Designing a small binder for the carboxysome protein CsoS4B

A phenylalanine on a strand of CsoS4B, a carboxysome shell vertex protein from Prochlorococcus marinus subsp. pastoris, lies beneath the first helix of an 80-residue binder. The binder's closing strand pairs with the target's strands, and the loop before it meets a short target helix.

Target sequence: MVCTQRVAGLGHMNLRILENNKGKKVVAVDPVGAREGNWVFTASGSAARFACPNPEVQTDLTIGGIIDYWESN

Starting binder: SNSSYREAALRMVRKILERAKKALGEKGEIFQKLIDKIDKAIYAVPISIKEFEALVEEAKKLLAEQGIDMKGVDHLKVIQ

Backbone model:
Amino acid sequence: MVCTQRVAGLGHMNLRILENNKGKKVVAVDPVGAREGNWVFTASGSAARFACPNPEVQTDLTIGGIIDYWESN
Amino acid sequence: SNSSYREAALRMVRKILERAKKALGEKGEIFQKLIDKIDKAIYAVPISIKEFEALVEEAKKLLAEQGIDMKGVDHLKVIQ
């Protein structure tokens, strides 16, 4: 088997569409299970892979966590 | 609270440093002092903006020395 259906970390990770502060849409890997409407913090750059449990994912933007108390107007 | 957000973001940075340390073997020992520093900041008190920014900048510098660029820690909204 080249890869199981659920490689550890990777098989549970989804891609999320995030909106930056300029209104542009960007794609991030979500190892933490964020939901639509959440505010999240992210790591970007080549370090982003190390925010994933499985660093084989080629990503430059990873959600690291959900912000509990972030509220914009 | 703002300290709660900064704690969570530093836990992500800590995770990046731990995994980079593991991937780099002996070279990764350079991250250990910073990991300990982050742990102390998370454990002891509410994390100030100044302390948070300094720790993130230190992480960026150490990672860059090993060819790993951490361009930023930003907050964005999930829309899908």
């Amino acid at each position: 088997m080249v890869c199981t259906q659920r490689v550890a970390g990777l098989g549970h990770m989804n891609l999320r569409i995030l909106e930056n502060n300029k209104g542009k849409k960007v794609v991030a890997v979500d190892p933490v299970g964020a939901r639509e409407g959440n505010w999240v913090f992210t790591a970007s750059g080549s370090a982003a892979r190390f925010a994933c449990p499985n660093p084989e994912v080629q990503t430059d933007l990873t959600i690291g966590g959900i912000i509990d108390y972030w509220e914009s107007n | 609270s703002n300290s709660s957000y900064r704690e969570a973001a530093l836990r992500m940075v800590r995770k990046i440093l731990e995994r980079a340390k593991k991937a780099l073997g002996e070279k990764g020992e350079i991250f250990q002092k910073l990991i300990d520093k982050i742990d102390k900041a998370i454990y002891a008190v509410p994390i100030s903006i100044k302390e948070f920014e300094a720790l993130v900048e230190e992480a960026k510098k150490l990672l860059a020395e090993q060819g790993i660029d951490m361009k930023g820690v930003d907050h964005l909204k999930v829309i899908q």

All structures and outcomes here are computed, and none has been confirmed by experiment.

Do valine in place of Arg19 and arginine in place of Lys77 strengthen, weaken or preserve the binder's hold on the target? They weaken it, by this estimate. Binder Arg19, on the first helix, hydrogen-bonds to the backbone of target Phe50, Ala51 and Cys52. Valine touches target Phe50 and Pro55 but cannot make those bonds. On the binder's strand, Arg77 keeps the pairing with target Glu19, so position 19 is the likelier cause. Neither change is kept.

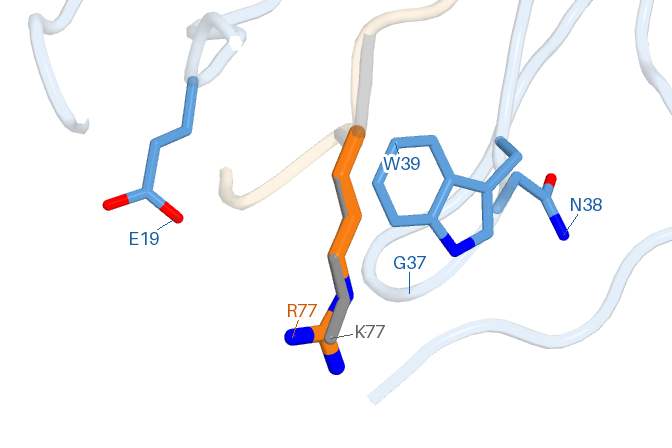
Arginine in place of Lys77 near target Glu19 and Trp39, with the old side chain gray, the new one orange and target residues blue. These views use one predicted model apiece and draw its polar contacts as dashes; the text goes by what most predictions agree on, which may be fewer bonds.

Do tryptophan in place of Arg19 and glycine in place of Asp69 compromise recognition of the target? Yes, predicted recognition suffers. Tryptophan, like valine, rests against target Phe50 and Pro55 without arginine's hydrogen bonds. Glycine retains the binder loop's bonds to target Ser46 and Ala47, though it may loosen that loop. Losing Arg19 is again suspect, and the starting binder remains the working design.

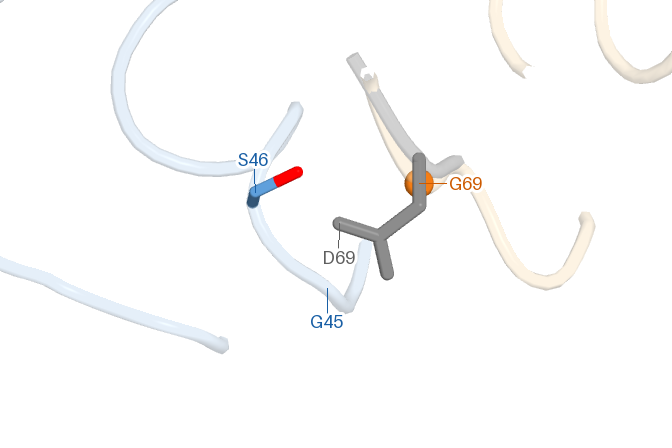
Glycine in place of Asp69, beside target Gly45 and Ser46.

Is binding preserved with asparagine in place of Asp74 and leucine in place of His75? Yes, it is essentially preserved in the prediction. Binder position 74 holds target Thr42 through its backbone, which asparagine does too. Leucine keeps histidine's contacts with target Trp39 and Trp70 and adds Ile67, to no evident benefit. The working design stays as it is.

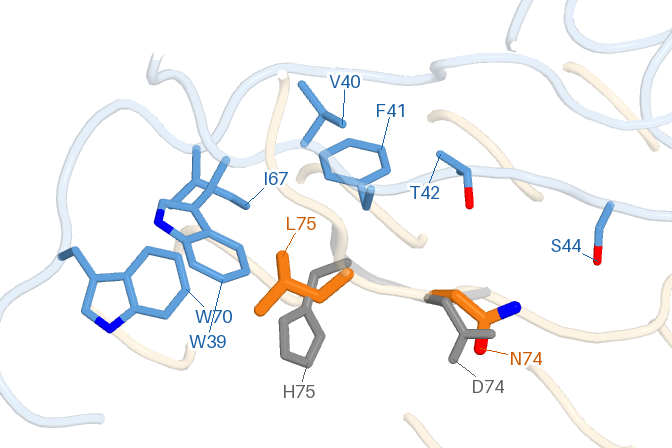
Leucine in place of His75 and asparagine in place of Asp74, with target Trp39, Thr42, Ile67 and Trp70.

Does the design with proline in place of Val78 and serine in place of Gln80 enhance binding? No, it reduces predicted binding. Binder Val78 pairs with the backbone of target Gly37 and Asn38. Proline, which has no amide hydrogen, loses that pairing and some packing. Serine bonds to target Glu36 but gives up the pairing with Ile17. The strand's end probably frays, and both changes are dropped.

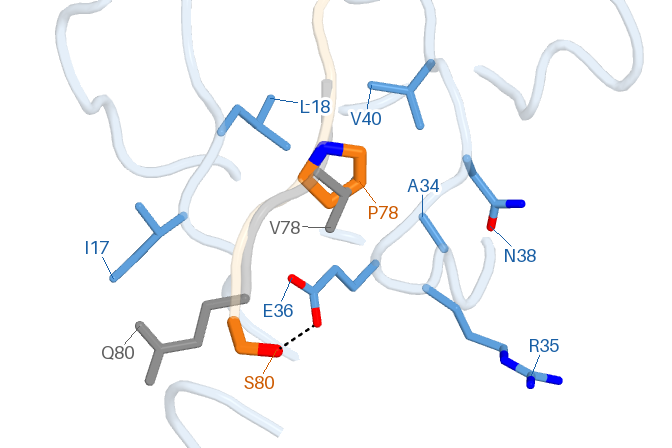
Proline in place of Val78 and serine in place of Gln80, among target Ile17, Leu18, Glu36 and Asn38.

Should we worry that glutamate in place of Lys15 and tyrosine in place of Leu76 might wreck binding? No, they are predicted to enhance it. Lys15, on the binder's first helix, only grazes target Phe50 and Ala51, whereas glutamate forms a salt bridge with target Arg6. On the strand, the larger tyrosine keeps leucine's contacts with target Leu18, Glu19 and Asn20 and also reaches Val26 and Thr42. Charge pairing, fuller packing or both could explain the gain, and both changes enter the working design.

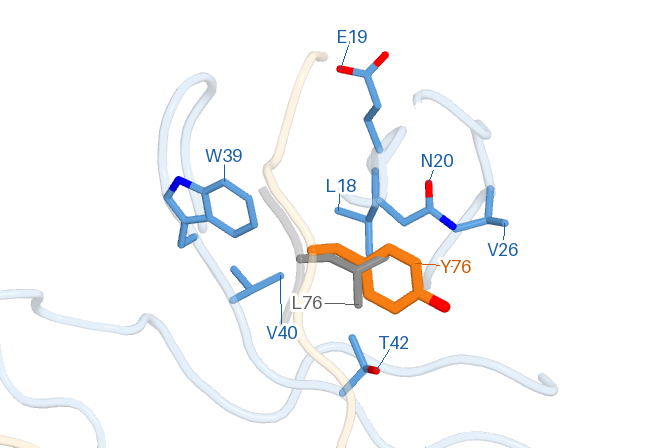
Tyrosine in place of Leu76, with target Leu18, Glu19, Asn20, Val26 and Thr42.

Does the design with serine in place of Glu7 and lysine in place of Met70 outperform the working design? No, it is predicted to underperform badly. The binder cannot be placed reliably, so there are no new contacts to read. Before the change, its helix residue Glu7 has no lasting contact, while loop residue Met70 lies on target Ala47. A charge on that nonpolar spot is a plausible cause, and both changes are discarded.

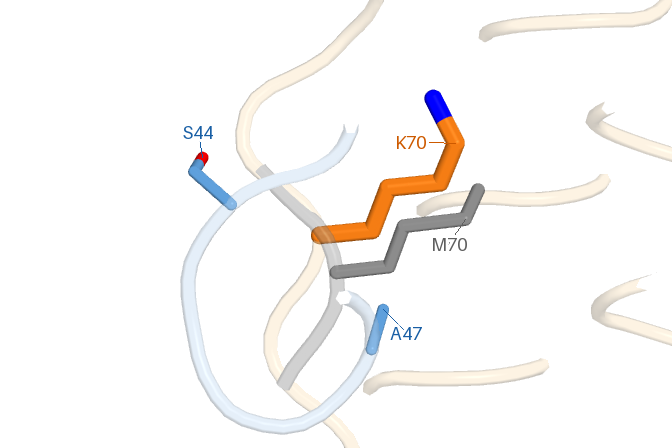
Lysine in place of Met70, with target Ser44 and Ala47.

Do lysine in place of Ser1 and tyrosine in place of Ile68 strengthen, weaken or preserve binding? They weaken it greatly, by this estimate. In the binder's loop, Ile68 touches target Ala47 and Phe50, while tyrosine keeps only Phe50. Lysine brings the binder's previously free tip against target Tyr69 and Glu71. The bulky ring may fit poorly beside the target helix, though the contacts hardly explain so large a loss. Neither change stays.

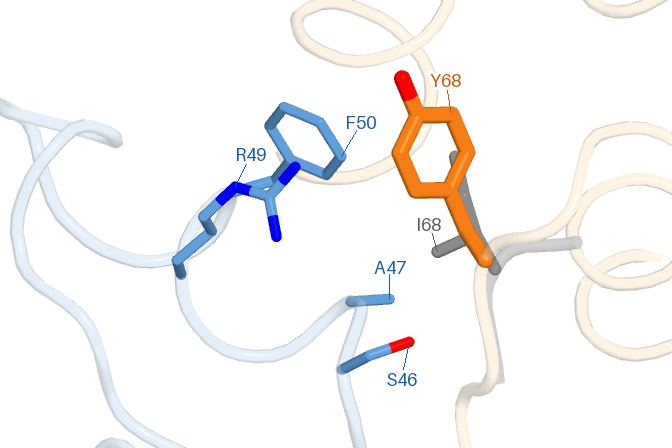
Tyrosine in place of Ile68, near target Ala47, Arg49 and Phe50.

Do leucine in place of Met12 and glutamine in place of Asp74 compromise recognition? Yes, severely, according to the prediction. Yet leucine, on the first helix, still meets target Phe41, Thr42, Ala43 and Gly64, and glutamine keeps the backbone bonds to target Thr42. Further along, binder Ala20 and Ala23 lose touch with target Phe50. Branched leucine may shift the helix where flexible methionine fits, but neither change is tested alone. Both are set aside.

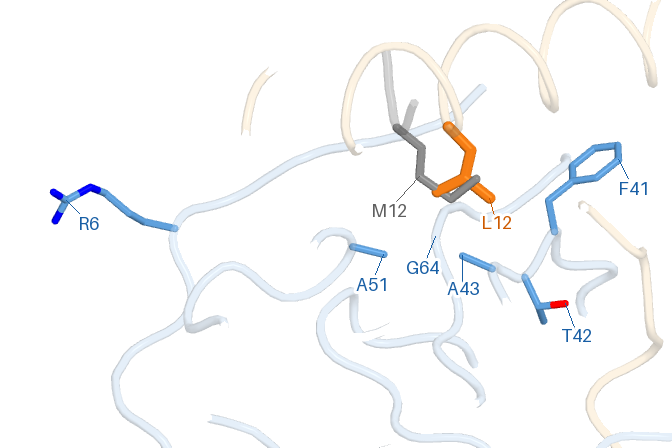
Leucine in place of Met12, against target Phe41, Thr42, Ala43 and Gly64.

Is binding preserved with isoleucine in place of Ala9 and phenylalanine in place of Gln80? It is preserved and slightly improved, as modelled. Isoleucine touches target Phe41 from the first helix, as alanine does, and phenylalanine ends the strand with the same pairing and packing at target Ile17 as glutamine. Extra nonpolar surface may help, although no new partner appears. Both changes are carried forward.

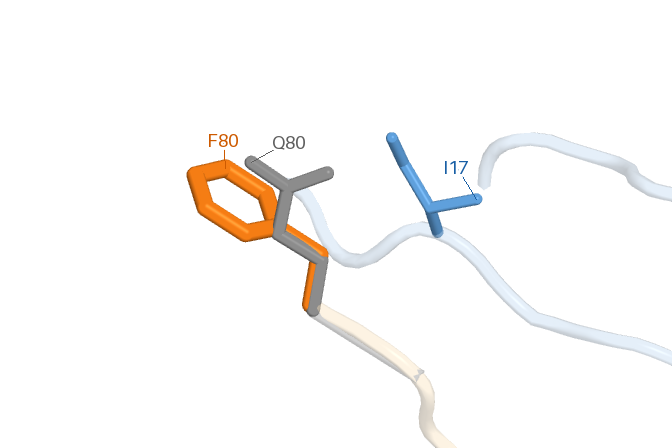
Phenylalanine in place of Gln80, beside target Ile17.

Does phenylalanine in place of Met70 enhance binding? Yes, predicted binding improves. The ring keeps methionine's contact with target Ala47 and extends to Ala43, while binder Gly72 regains a backbone bond to target Ser44. This lone change earns the credit and joins the working design. The small alanines probably offer a nonpolar surface for a ring to cover, which also fits the poor showing of the design with lysine here.

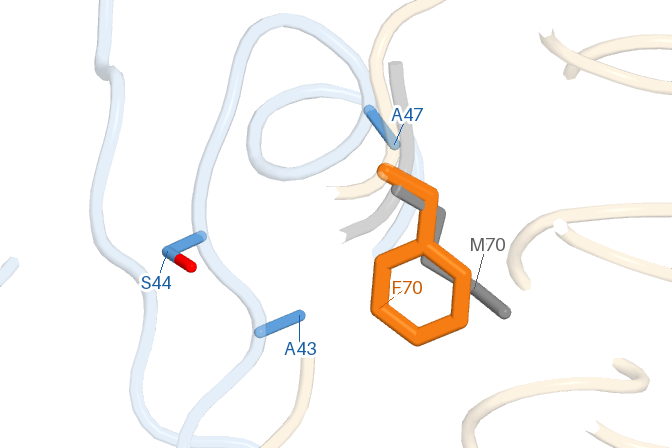
Phenylalanine in place of Met70, with target Ala43, Ser44 and Ala47.

Is there reason to fear that arginine in place of Val78 might ruin binding? No, it seems to leave predicted binding alone. Unlike proline, arginine keeps valine's backbone pairing with target Gly37 and Asn38. It adds a hydrogen bond to the backbone of target Ala34, but loses contact with Val40 and brings its charge near target Arg16. These effects may cancel, and valine stays.

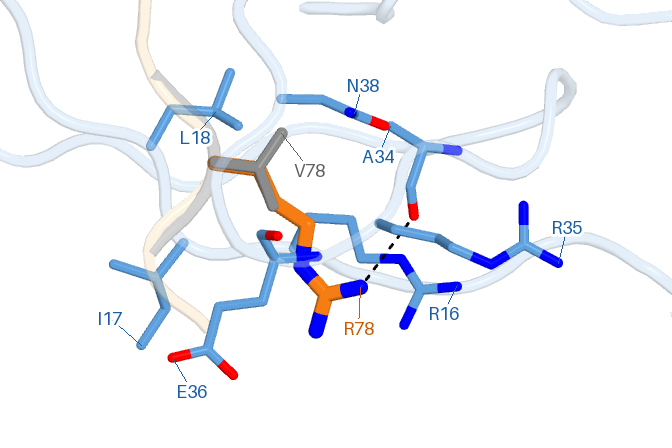
Arginine in place of Val78, among target Arg16, Leu18, Ala34 and Asn38.

Is it fair to say that serine in place of Tyr5, with asparagine in place of Lys60, outperforms the working design? No, predicted performance is on par. Binder Tyr5 leans on target Phe41 and Ile67, whereas serine merely brushes Ile67 and Asp68. Position 60, on the binder's third helix, makes no stable contact either way. The tyrosine ring appears dispensable, but the working design is unchanged.

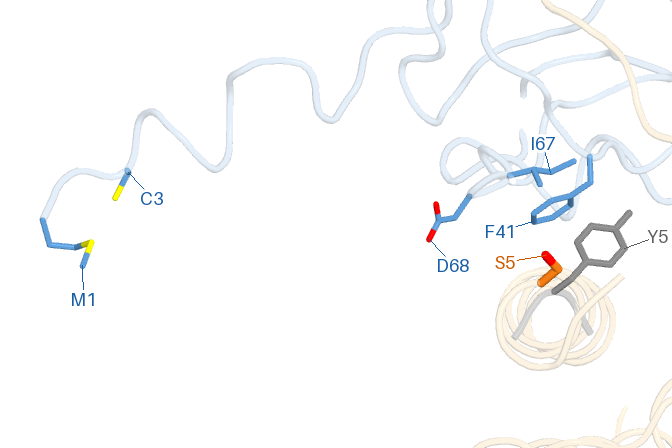
Serine in place of Tyr5, near target Phe41, Ile67 and Asp68.

Do leucine in place of Tyr5 and leucine in place of Ala20 strengthen, weaken or preserve binding? They weaken it, by this estimate. Binder Leu5 keeps the contacts with target Phe41 and Ile67. Leu20, on the same helix, still touches target Phe50, but binder Ala23 no longer does. Since position 5 seems to tolerate serine, crowding at position 20 is a reasonable, unproven explanation. Neither change is adopted.

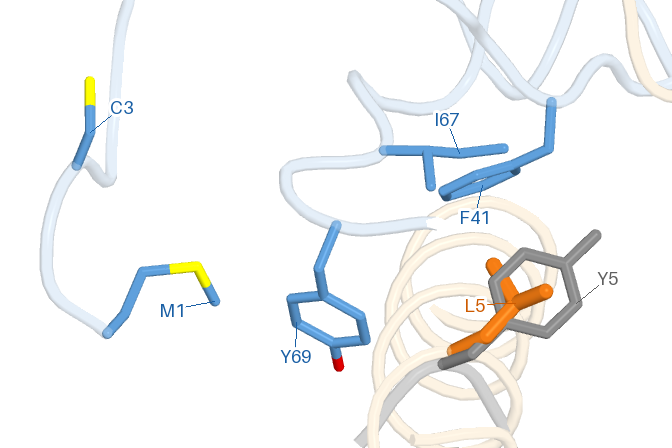
Leucine in place of Tyr5, near target Phe41, Ile67 and Tyr69.

Do alanine in place of Ile9 and glutamate in place of Asp69 compromise recognition? No, predicted recognition improves. The restored alanine still touches target Phe41, and glutamate makes the same backbone bonds to target Ser46 and Ala47 as aspartate. Binder His75 regains contact with target Trp39, while binder Gly72 loses its bond to target Ser44. These shifts do not clearly explain the gain. Both changes are kept.

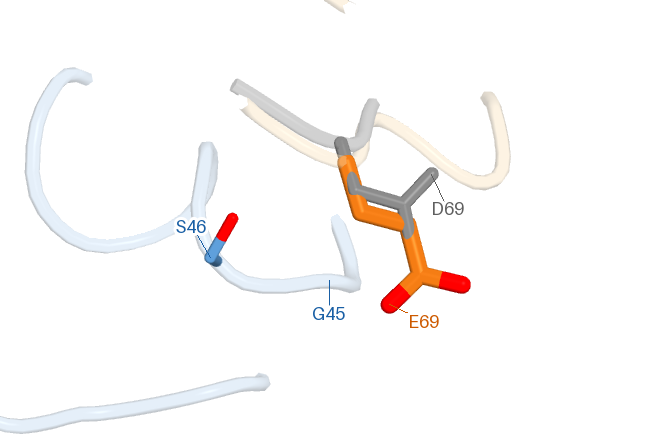
Glutamate in place of Asp69, beside target Gly45 and Ser46.

This last design is the best overall, with a confidently modelled interface and far better predicted binding than the start. Its new residues are Glu15, Glu69, Phe70, Tyr76 and Phe80.

Final binder: SNSSYREAALRMVREILERAKKALGEKGEIFQKLIDKIDKAIYAVPISIKEFEALVEEAKKLLAEQGIEFKGVDHYKVIF

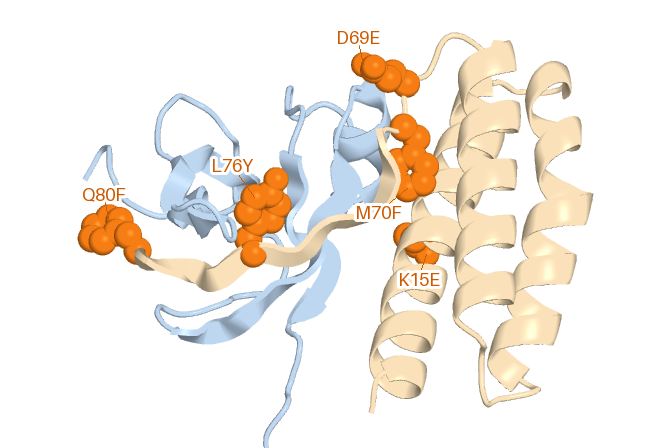
The final complex, with the target pale blue, the binder pale orange and side chains that differ from the start as orange spheres.

The predictions favor a binder strand that keeps its backbone pairing with the target from position 71 to 80, with valine or arginine rather than proline at 78. In the loop they favor phenylalanine at 70, over target Ala43 and Ala47, the only gain traced to a single change. Tyrosine at 76, glutamate at 15 facing target Arg6, glutamate at 69 and, more faintly, phenylalanine at 80 all have support from paired changes.

The predictions also favor keeping the binder's flexible Met12 against target Phe41, its hydrogen-bonding Arg19 at the end of the target helix, and its small Ala20 and aliphatic Ile68 beside target Phe50. They argue against a positive charge at 70, added bulk at 20 or 68, leucine at 12 and the loss of Arg19, though each warning comes from designs with two changes at once.